Scientist: The target is a Mor transcription activator domain-containing protein from Candidatus Epulonipiscium sp, possibly just one domain of it, and the design is an 86-residue minibinder.

Target sequence: MLIKSCNADNLPEPYNLYAELIGVDKLYILSKELGGTAIYIPKTQYLLKEVMEAQLKKEFDGGNYKKLAQKYNVCEKTIRNWLKN

Starting binder: SDEADTIRALINFIINEMEERAGGPELIKRQGAIAQEVFEELEAEIAKLEAEVDEDDEDAKRELRELRRELRESRARVAELEAAAN

Structure prediction before any mutation:
């Protein structure tokens, strides 16, 4: 298989750095699935914010704004804003 | 403020996830490393907000001081969770 003959040492910058980070096999998967596109990799805090908001939406039952506000230590307005998305 | 609420919510989310997950020392160590990275990012966000706050806005200044206190307490809590796993 062509990709098995490639390793991080055979790739120029910046691709060798990506291969060191995630492995050549995963870099190939990214190239096959997303090649020719631009993607944004957010900072970890923004990834966690997305996970947090998804969990909040799963926990929402249609009316538990106050309970969620207490759990996340924010005001109800903030909970309502997050649920609009 | 909306930014302050987001920071507070992330802090609480991280601590709650670490407290709820069962795992060995290696999982807790990874969680702690991620938490510290995010806490450093949040400290930078707080500093940015402090630079933007109106000098006369005592409520905003107090909110940001409390966020810094919450962050410090959360770093200590992460250390406690890591110690309890040993």
């Amino acid at each position: 298989m062509l990709i098995k003959s490639c390793n991080a040492d055979n790739l120029p910058e910046p691709y060798n750095l990506y291969a060191e980070l995630i492995g050549v096999d995963k870099l190939y998967i990214l190239s096959k699935e997303l090649g020719g596109t631009a993607i944004y990799i957010p900072k970890t805090q923004y990834l966690l914010k997305e996970v947090m908001e998804a969990q909040l939406k799963k926990e929402f039952d249609g009316g538990n704004y106050k309970k969620l506000a207490q759990k996340y230590n924010v005001c109800e307005k903030t909970i309502r804003n997050w649920l609009k998305n | 403020s909306d930014e302050a609420d987001t920071i507070r919510a992330l802090i609480n989310f991280i601590i709650n996830e670490m407290e709820e997950r069962a795992g060995g020392p290696e999982l807790i160590k990874r969680q702690g490393a991620i938490a510290q990275e995010v806490f450093e990012e949040l400290e930078a966000e707080i500093a940015k907000l402090e630079a933007e706050v109106d000098e006369d806005d005592e409520d905003a200044k107090r909110e940001l001081r409390e966020l810094r206190r919450e962050l410090r307490e959360s770093r200590a809590r992460v250390a406690e969770l890591e110690a309890a796993a040993n």

What does the site look like?

Colleague: It is mostly helical. The binder's first helix lies across the target's L48, K49, V51, M52, Y72 and W82, reaching N73, V74 and T78. Its second helix meets the target's K43, T44 and Q45. All structures and binding effects here are computed predictions, not measurements.

Scientist: Round one replaces two binder residues, A9G and E37Y. What happens?

Colleague: The design ranks higher and becomes the running best. The binder's A9 rested against the target's M52, Y72 and W82, which glycine only grazes, while Y37 gains a contact with target T44. Binder D5 and E41 also add hydrogen bonds. Losing the methyl may let the helix settle differently, but either replacement could be responsible.

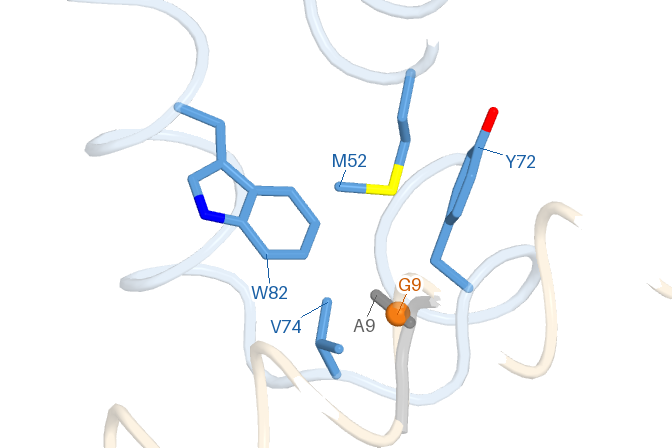
A9G beside target M52, Y72, V74 and W82, with the old side chain gray, the new one orange and target residues blue. Dashes in these pictures mark polar contacts in a single prediction; the text follows the consensus of the predictions, so the two can differ.

Scientist: Round two combines N16E, E41L, L42S and E45L. How does it fare?

Colleague: It ranks far lower, and the binder cannot be placed reliably. Its E41 was hydrogen-bonded to the backbone and side chains of target T44 and Q45, and its E45 formed a salt bridge with target K43. Leucine can do neither, a plausible cause, though the other replacements may contribute.

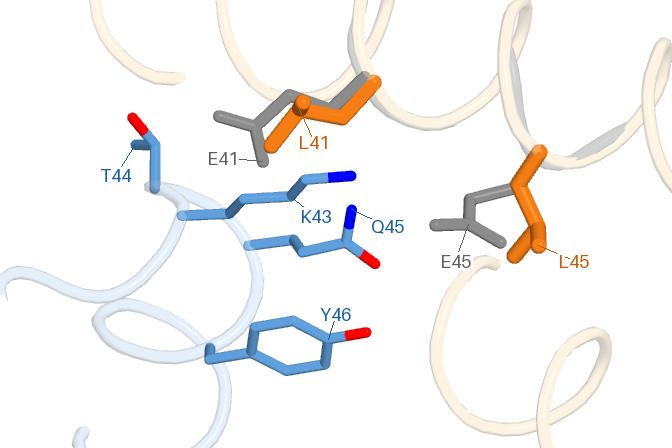
E41L and E45L, laid onto the earlier pose, near target K43, T44, Q45 and Y46.

Scientist: What about N12Q with K48E in round three?

Colleague: The ranking is essentially unchanged, so neither is kept. Binder N12 hydrogen-bonded to the backbone of target Y72, whereas the longer glutamine lies against Y72 and N73 without that bond, perhaps an even trade. Binder position 48 makes no lasting contact either way.

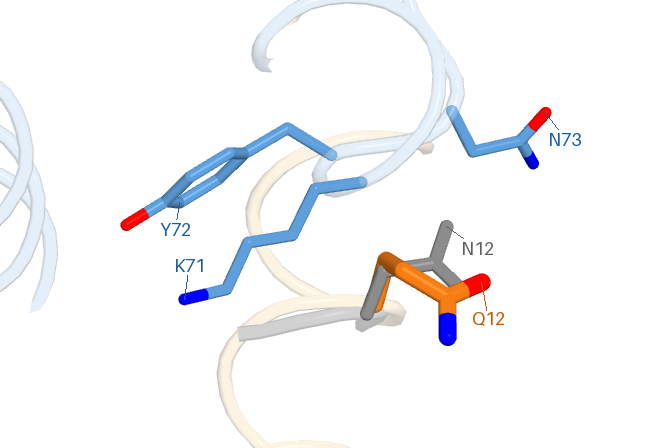
N12Q near target K71, Y72 and N73.

Scientist: And round four, D5A and E41P?

Colleague: The calculation strongly disfavors them and finds no dependable pose. Binder D5 was hydrogen-bonded to target T78 and the C75 backbone, which alanine's methyl cannot reproduce. Proline removes the E41 carboxylate and may also distort the second helix.

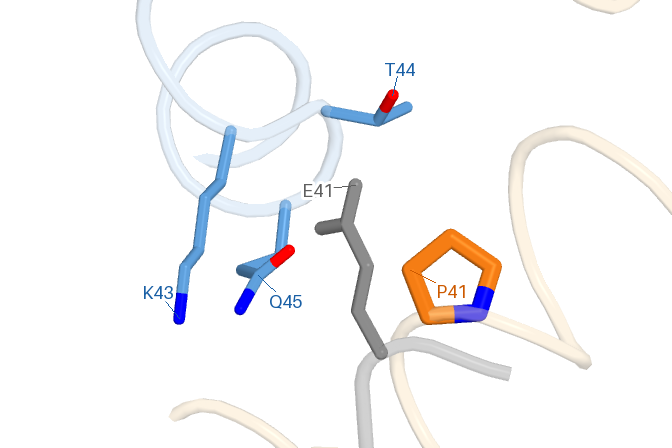
E41P near target K43, T44 and Q45.

Scientist: Round five has G9A, A33E, E73A and V78I. Where does it land?

Colleague: Below the running best. Binder A9 regains its contacts with target M52, Y72 and W82, so more contact is not automatically better. That hints at a preference for glycine, although the other three replacements, all away from the target, could affect the binder's fold.

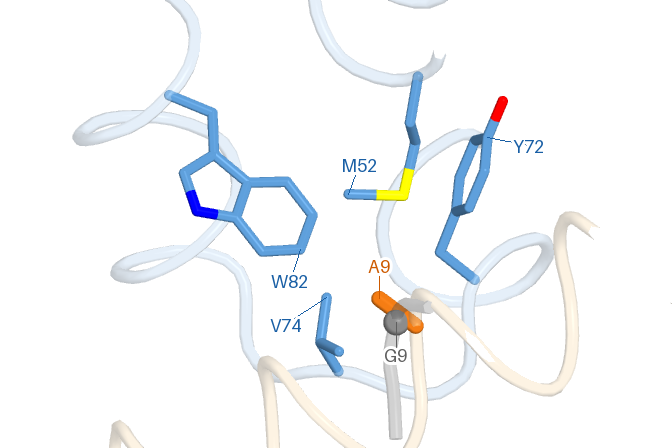
G9A beside target M52, Y72, V74 and W82.

Scientist: What comes of N16I, Q31F, K48E and S74G in round six?

Colleague: The modelled interaction gets stronger, and all four enter the running best. Binder N16 merely brushed target K71, but isoleucine sits against K71 and Y72. The new F31 reaches target L48, and binder E20 gains a salt bridge to K71. Binder positions 48 and 74 stay out of contact. Broader nonpolar coverage is a reasonable explanation, without singling out one replacement.

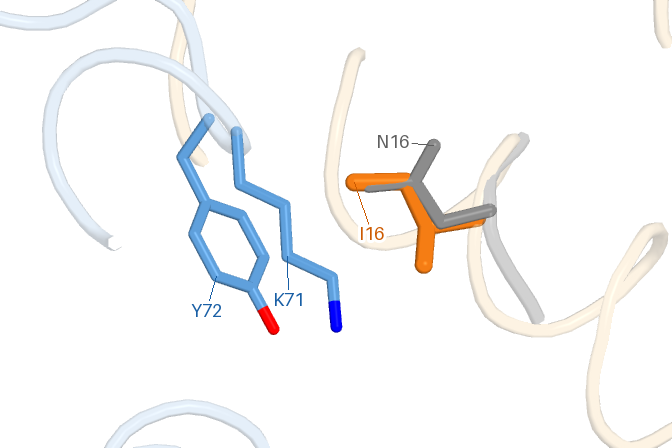
N16I next to target K71 and Y72.

Scientist: Round seven pairs R8M with E41V. What is the result?

Colleague: They are predicted to diminish binding sharply, leaving the pose uncertain. Binder R8 leaned on target N73, but I suspect the greater loss is E41, since valine offers no polar group to target T44 and Q45.

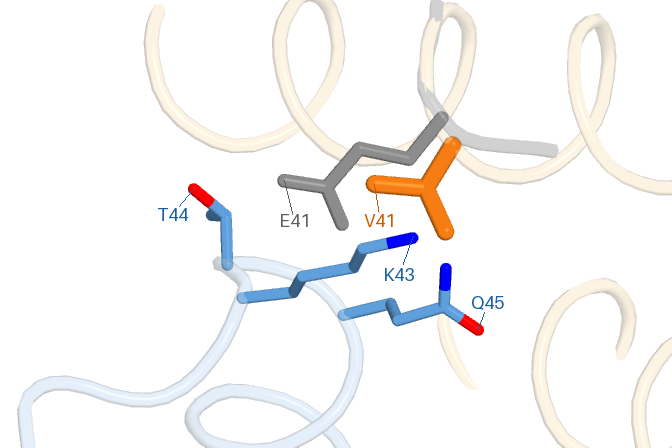
E41V, laid onto the earlier pose, near target K43, T44 and Q45.

Scientist: How about D5N, F13V and V38F in round eight?

Colleague: That design ranks far lower, with no trustworthy placement. The binder's F13 ring spanned target L48, V51, M52, Q55 and Y72, a surface valine is probably too small to cover. Phenylalanine may crowd the spot where binder V38 met target T44, Q45 and L48, and D5N removes a charge near target C75. These effects cannot be separated.

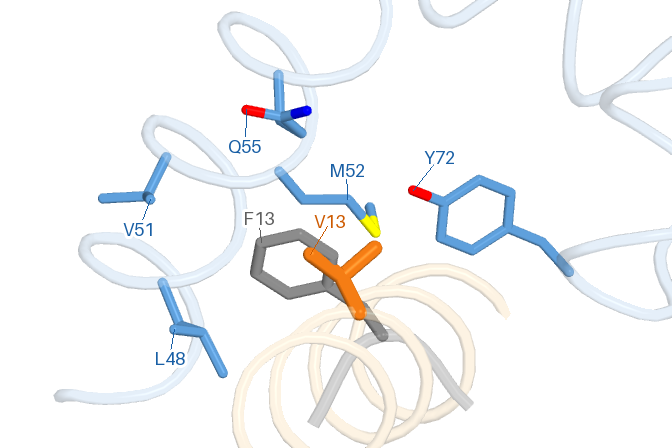
F13V, laid onto the earlier pose, among target L48, V51, M52, Q55 and Y72.

Scientist: Round nine brings D5V, L10Y and F31Y. What do they do?

Colleague: The modelled interaction gets much weaker, and the pose becomes unreliable. Valine cannot make the side-chain hydrogen bonds of binder D5. Binder L10 nestled against target L48, K49 and M52, where tyrosine may be too bulky, and F31Y adds a hydroxyl to a ring that touched the nonpolar L48.

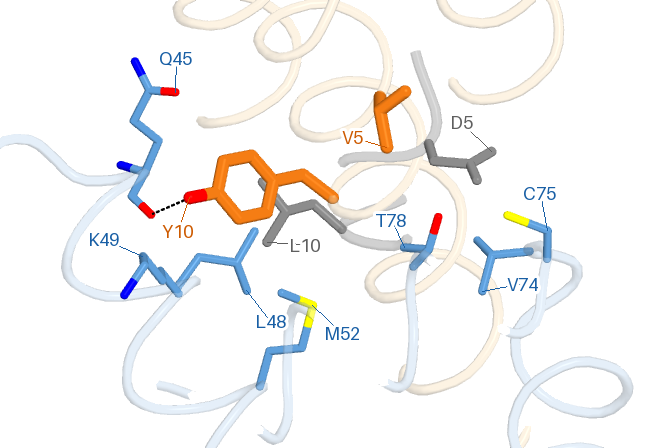
L10Y and D5V with target Q45, L48, K49, M52, V74, C75 and T78.

Scientist: And D5F with E45Q, in round ten?

Colleague: The pair is disfavored by the calculation. Binder F5 touches target C75 but gives up the aspartate's hydrogen bonds and its contacts with V74 and T78. The binder's new glutamine also loses a hydrogen bond to target Q45. Binder N12 gains one to the target's N73 backbone, apparently too little compensation.

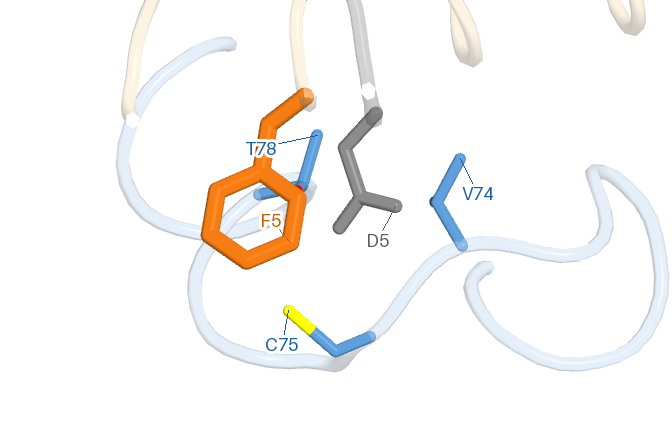
D5F near target V74, C75 and T78.

Scientist: Round eleven makes I16Y, F31V, V38L and E45L. How does that compare?

Colleague: It ranks about level, and the running best stays. Binder Y16 trades contact with target Y72 for a hydrogen bond to the K71 backbone. Binder V31 loses target L48, though binder I34 picks it up, and L38 keeps target Q45 and L48 but not T44. Gains and losses may cancel. E45L drops the hydrogen bond to target Q45, so that bond looks dispensable here.

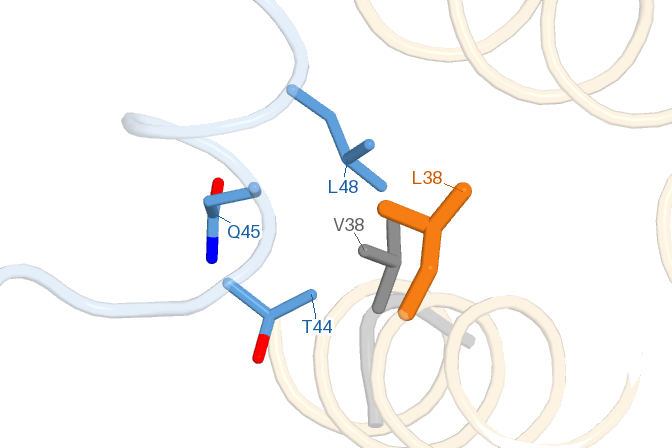
V38L beside target T44, Q45 and L48.

Scientist: What happens with E17D and E41A in round twelve?

Colleague: They are predicted to diminish binding. Binder A41 only skims target T44 and Q45, without the glutamate's hydrogen bonds, and binder Y37 loses T44 too. Binder D17 gives up just a faint touch on target Q55, while binder E20 ends up near the like-charged target E59. The missing bonds seem the likeliest cause.

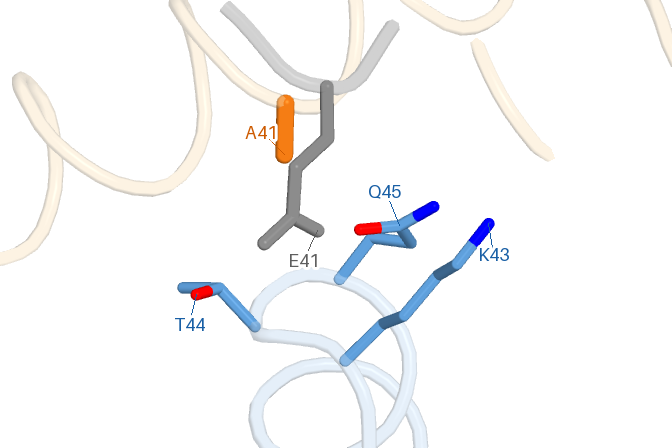
E41A near target K43, T44 and Q45.

Scientist: Round thirteen is N12Q with G24D. What is the verdict?

Colleague: The calculation favors it, making it the running best. Binder Q12 again exchanges a hydrogen bond to the target's Y72 backbone for contact with Y72 and N73. Binder D24 sits in a loop, clear of the target. The contacts don't explain the gain: some are lost, including the salt bridge from binder E20 to target K71, and N12Q was part of a neutral pair earlier.

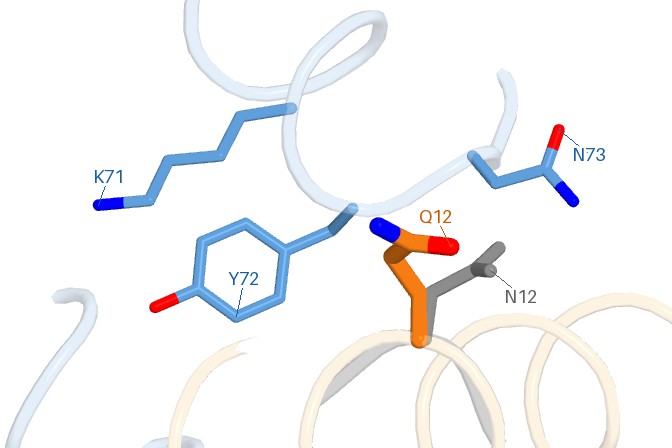
N12Q alongside target K71, Y72 and N73.

Scientist: What of F13M, Y37E and V38I in round fourteen?

Colleague: They rank far lower, and no convincing pose emerges. Flexible methionine may cover the target's V51, M52 and Y72 less well than the flat ring of binder F13. Y37E removes the ring that touched target T44, and V38I adds bulk beside it. Still, position 37 held glutamate in the starting design, which had a defined interface.

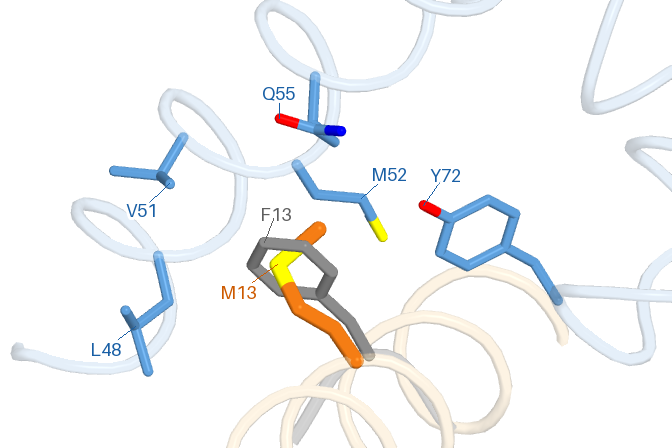
F13M, laid onto the earlier pose, among target L48, V51, M52, Q55 and Y72.

Scientist: Round fifteen combines G9A, P25A and E41D. How does it do?

Colleague: The modelled interaction gets much weaker. Binder D41 keeps the charge and hydrogen bonds to target T44, but loses the bonds to Q45 and the contact with K43, suggesting that side-chain length matters. However, binder A9 also returns against target M52 and W82, and may share the blame. Binder position 25 stays off the target.

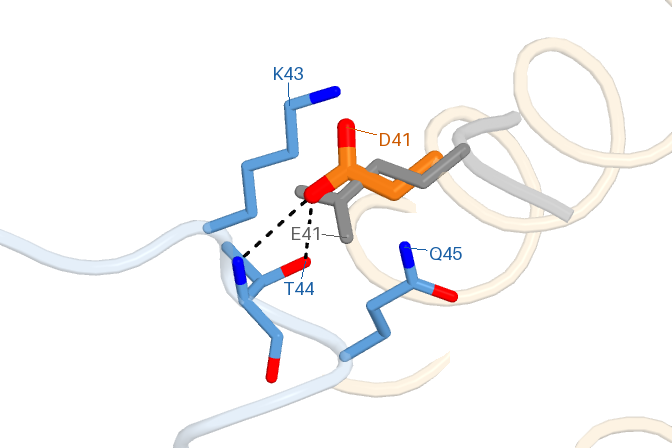
E41D near target K43, T44 and Q45.

Scientist: And E17K, R21F and E70S in round sixteen?

Colleague: These are predicted to boost binding, and all join the running best. Binder positions 17 and 21 have no persistent target contact before or after, and S70 loses the glutamate's slight touch on target N73. The contacts leave this result unexplained.

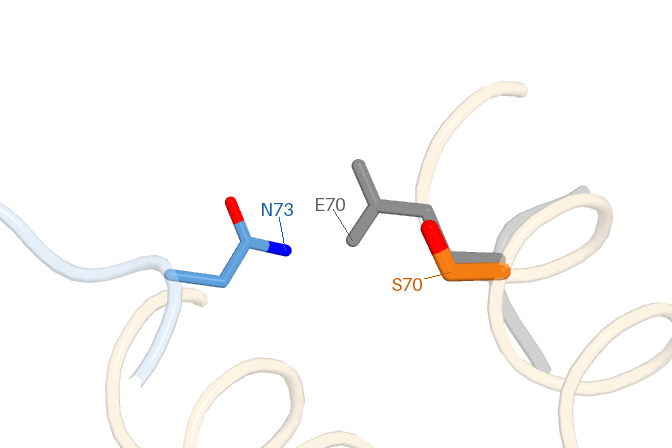
E70S near target N73.

Scientist: Round seventeen has I34E and E41K. What follows?

Colleague: The calculation heavily disfavors them. Binder K41 hardly reaches target Q45, and the glutamate's hydrogen bonds vanish. A positive charge probably suits the neighborhood of target K43 poorly. Binder E34 loses a faint contact with target T44, while binder F31 and V38 slip off target L48 and T44, respectively.

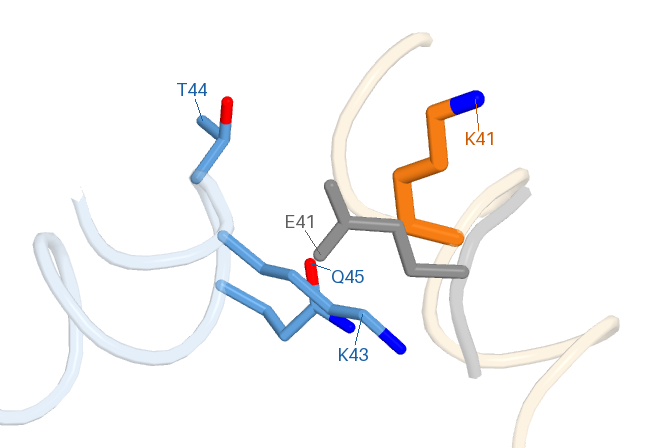
E41K near target K43, T44 and Q45.

Scientist: Which design is best overall?

Colleague: The one from round sixteen, which ranks far higher than the start and has a confidently predicted interface. It carries A9G, N12Q, N16I, E17K, R21F, G24D, Q31F, E37Y, K48E, E70S and S74G.

Final binder: SDEADTIRGLIQFIIIKMEEFAGDPELIKRFGAIAQYVFEELEAEIAELEAEVDEDDEDAKRELRELRRSLREGRARVAELEAAAN

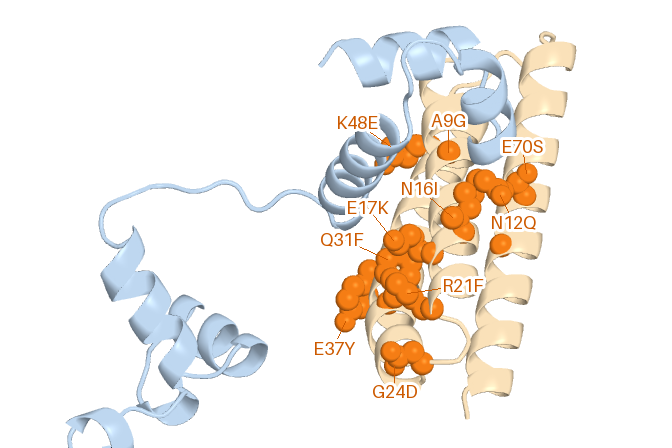
The final complex, with the target pale blue, the binder pale orange and side chains that differ from the start as orange spheres.

Scientist: So what does this target want from a binder?

Colleague: The predictions favor a nonpolar center between two polar anchors. In the center, binder L10, F13 and I14 cover the target's L48, V51 and M52 patch, with F13 extending to Y72. At one end, binder D5 hydrogen-bonds to target T78 and the C75 backbone. At the other, binder E41 bonds to target T44 and Q45, with V38 alongside.

The best design also has glycine at binder position 9, Q12 and I16 along the target's K71 to N73 stretch, and aromatic rings at 31 and 37 against target L48 and T44. Binder positions 16, 31, 38 and 45 show some tolerance.

The calculation argues against shortening E41, making it nonpolar or reversing its charge, and against replacing D5, giving up the F13 ring, enlarging L10 or restoring alanine at 9. Every such design ranks lower, although each also carries other replacements, so the case for any single position remains an inference.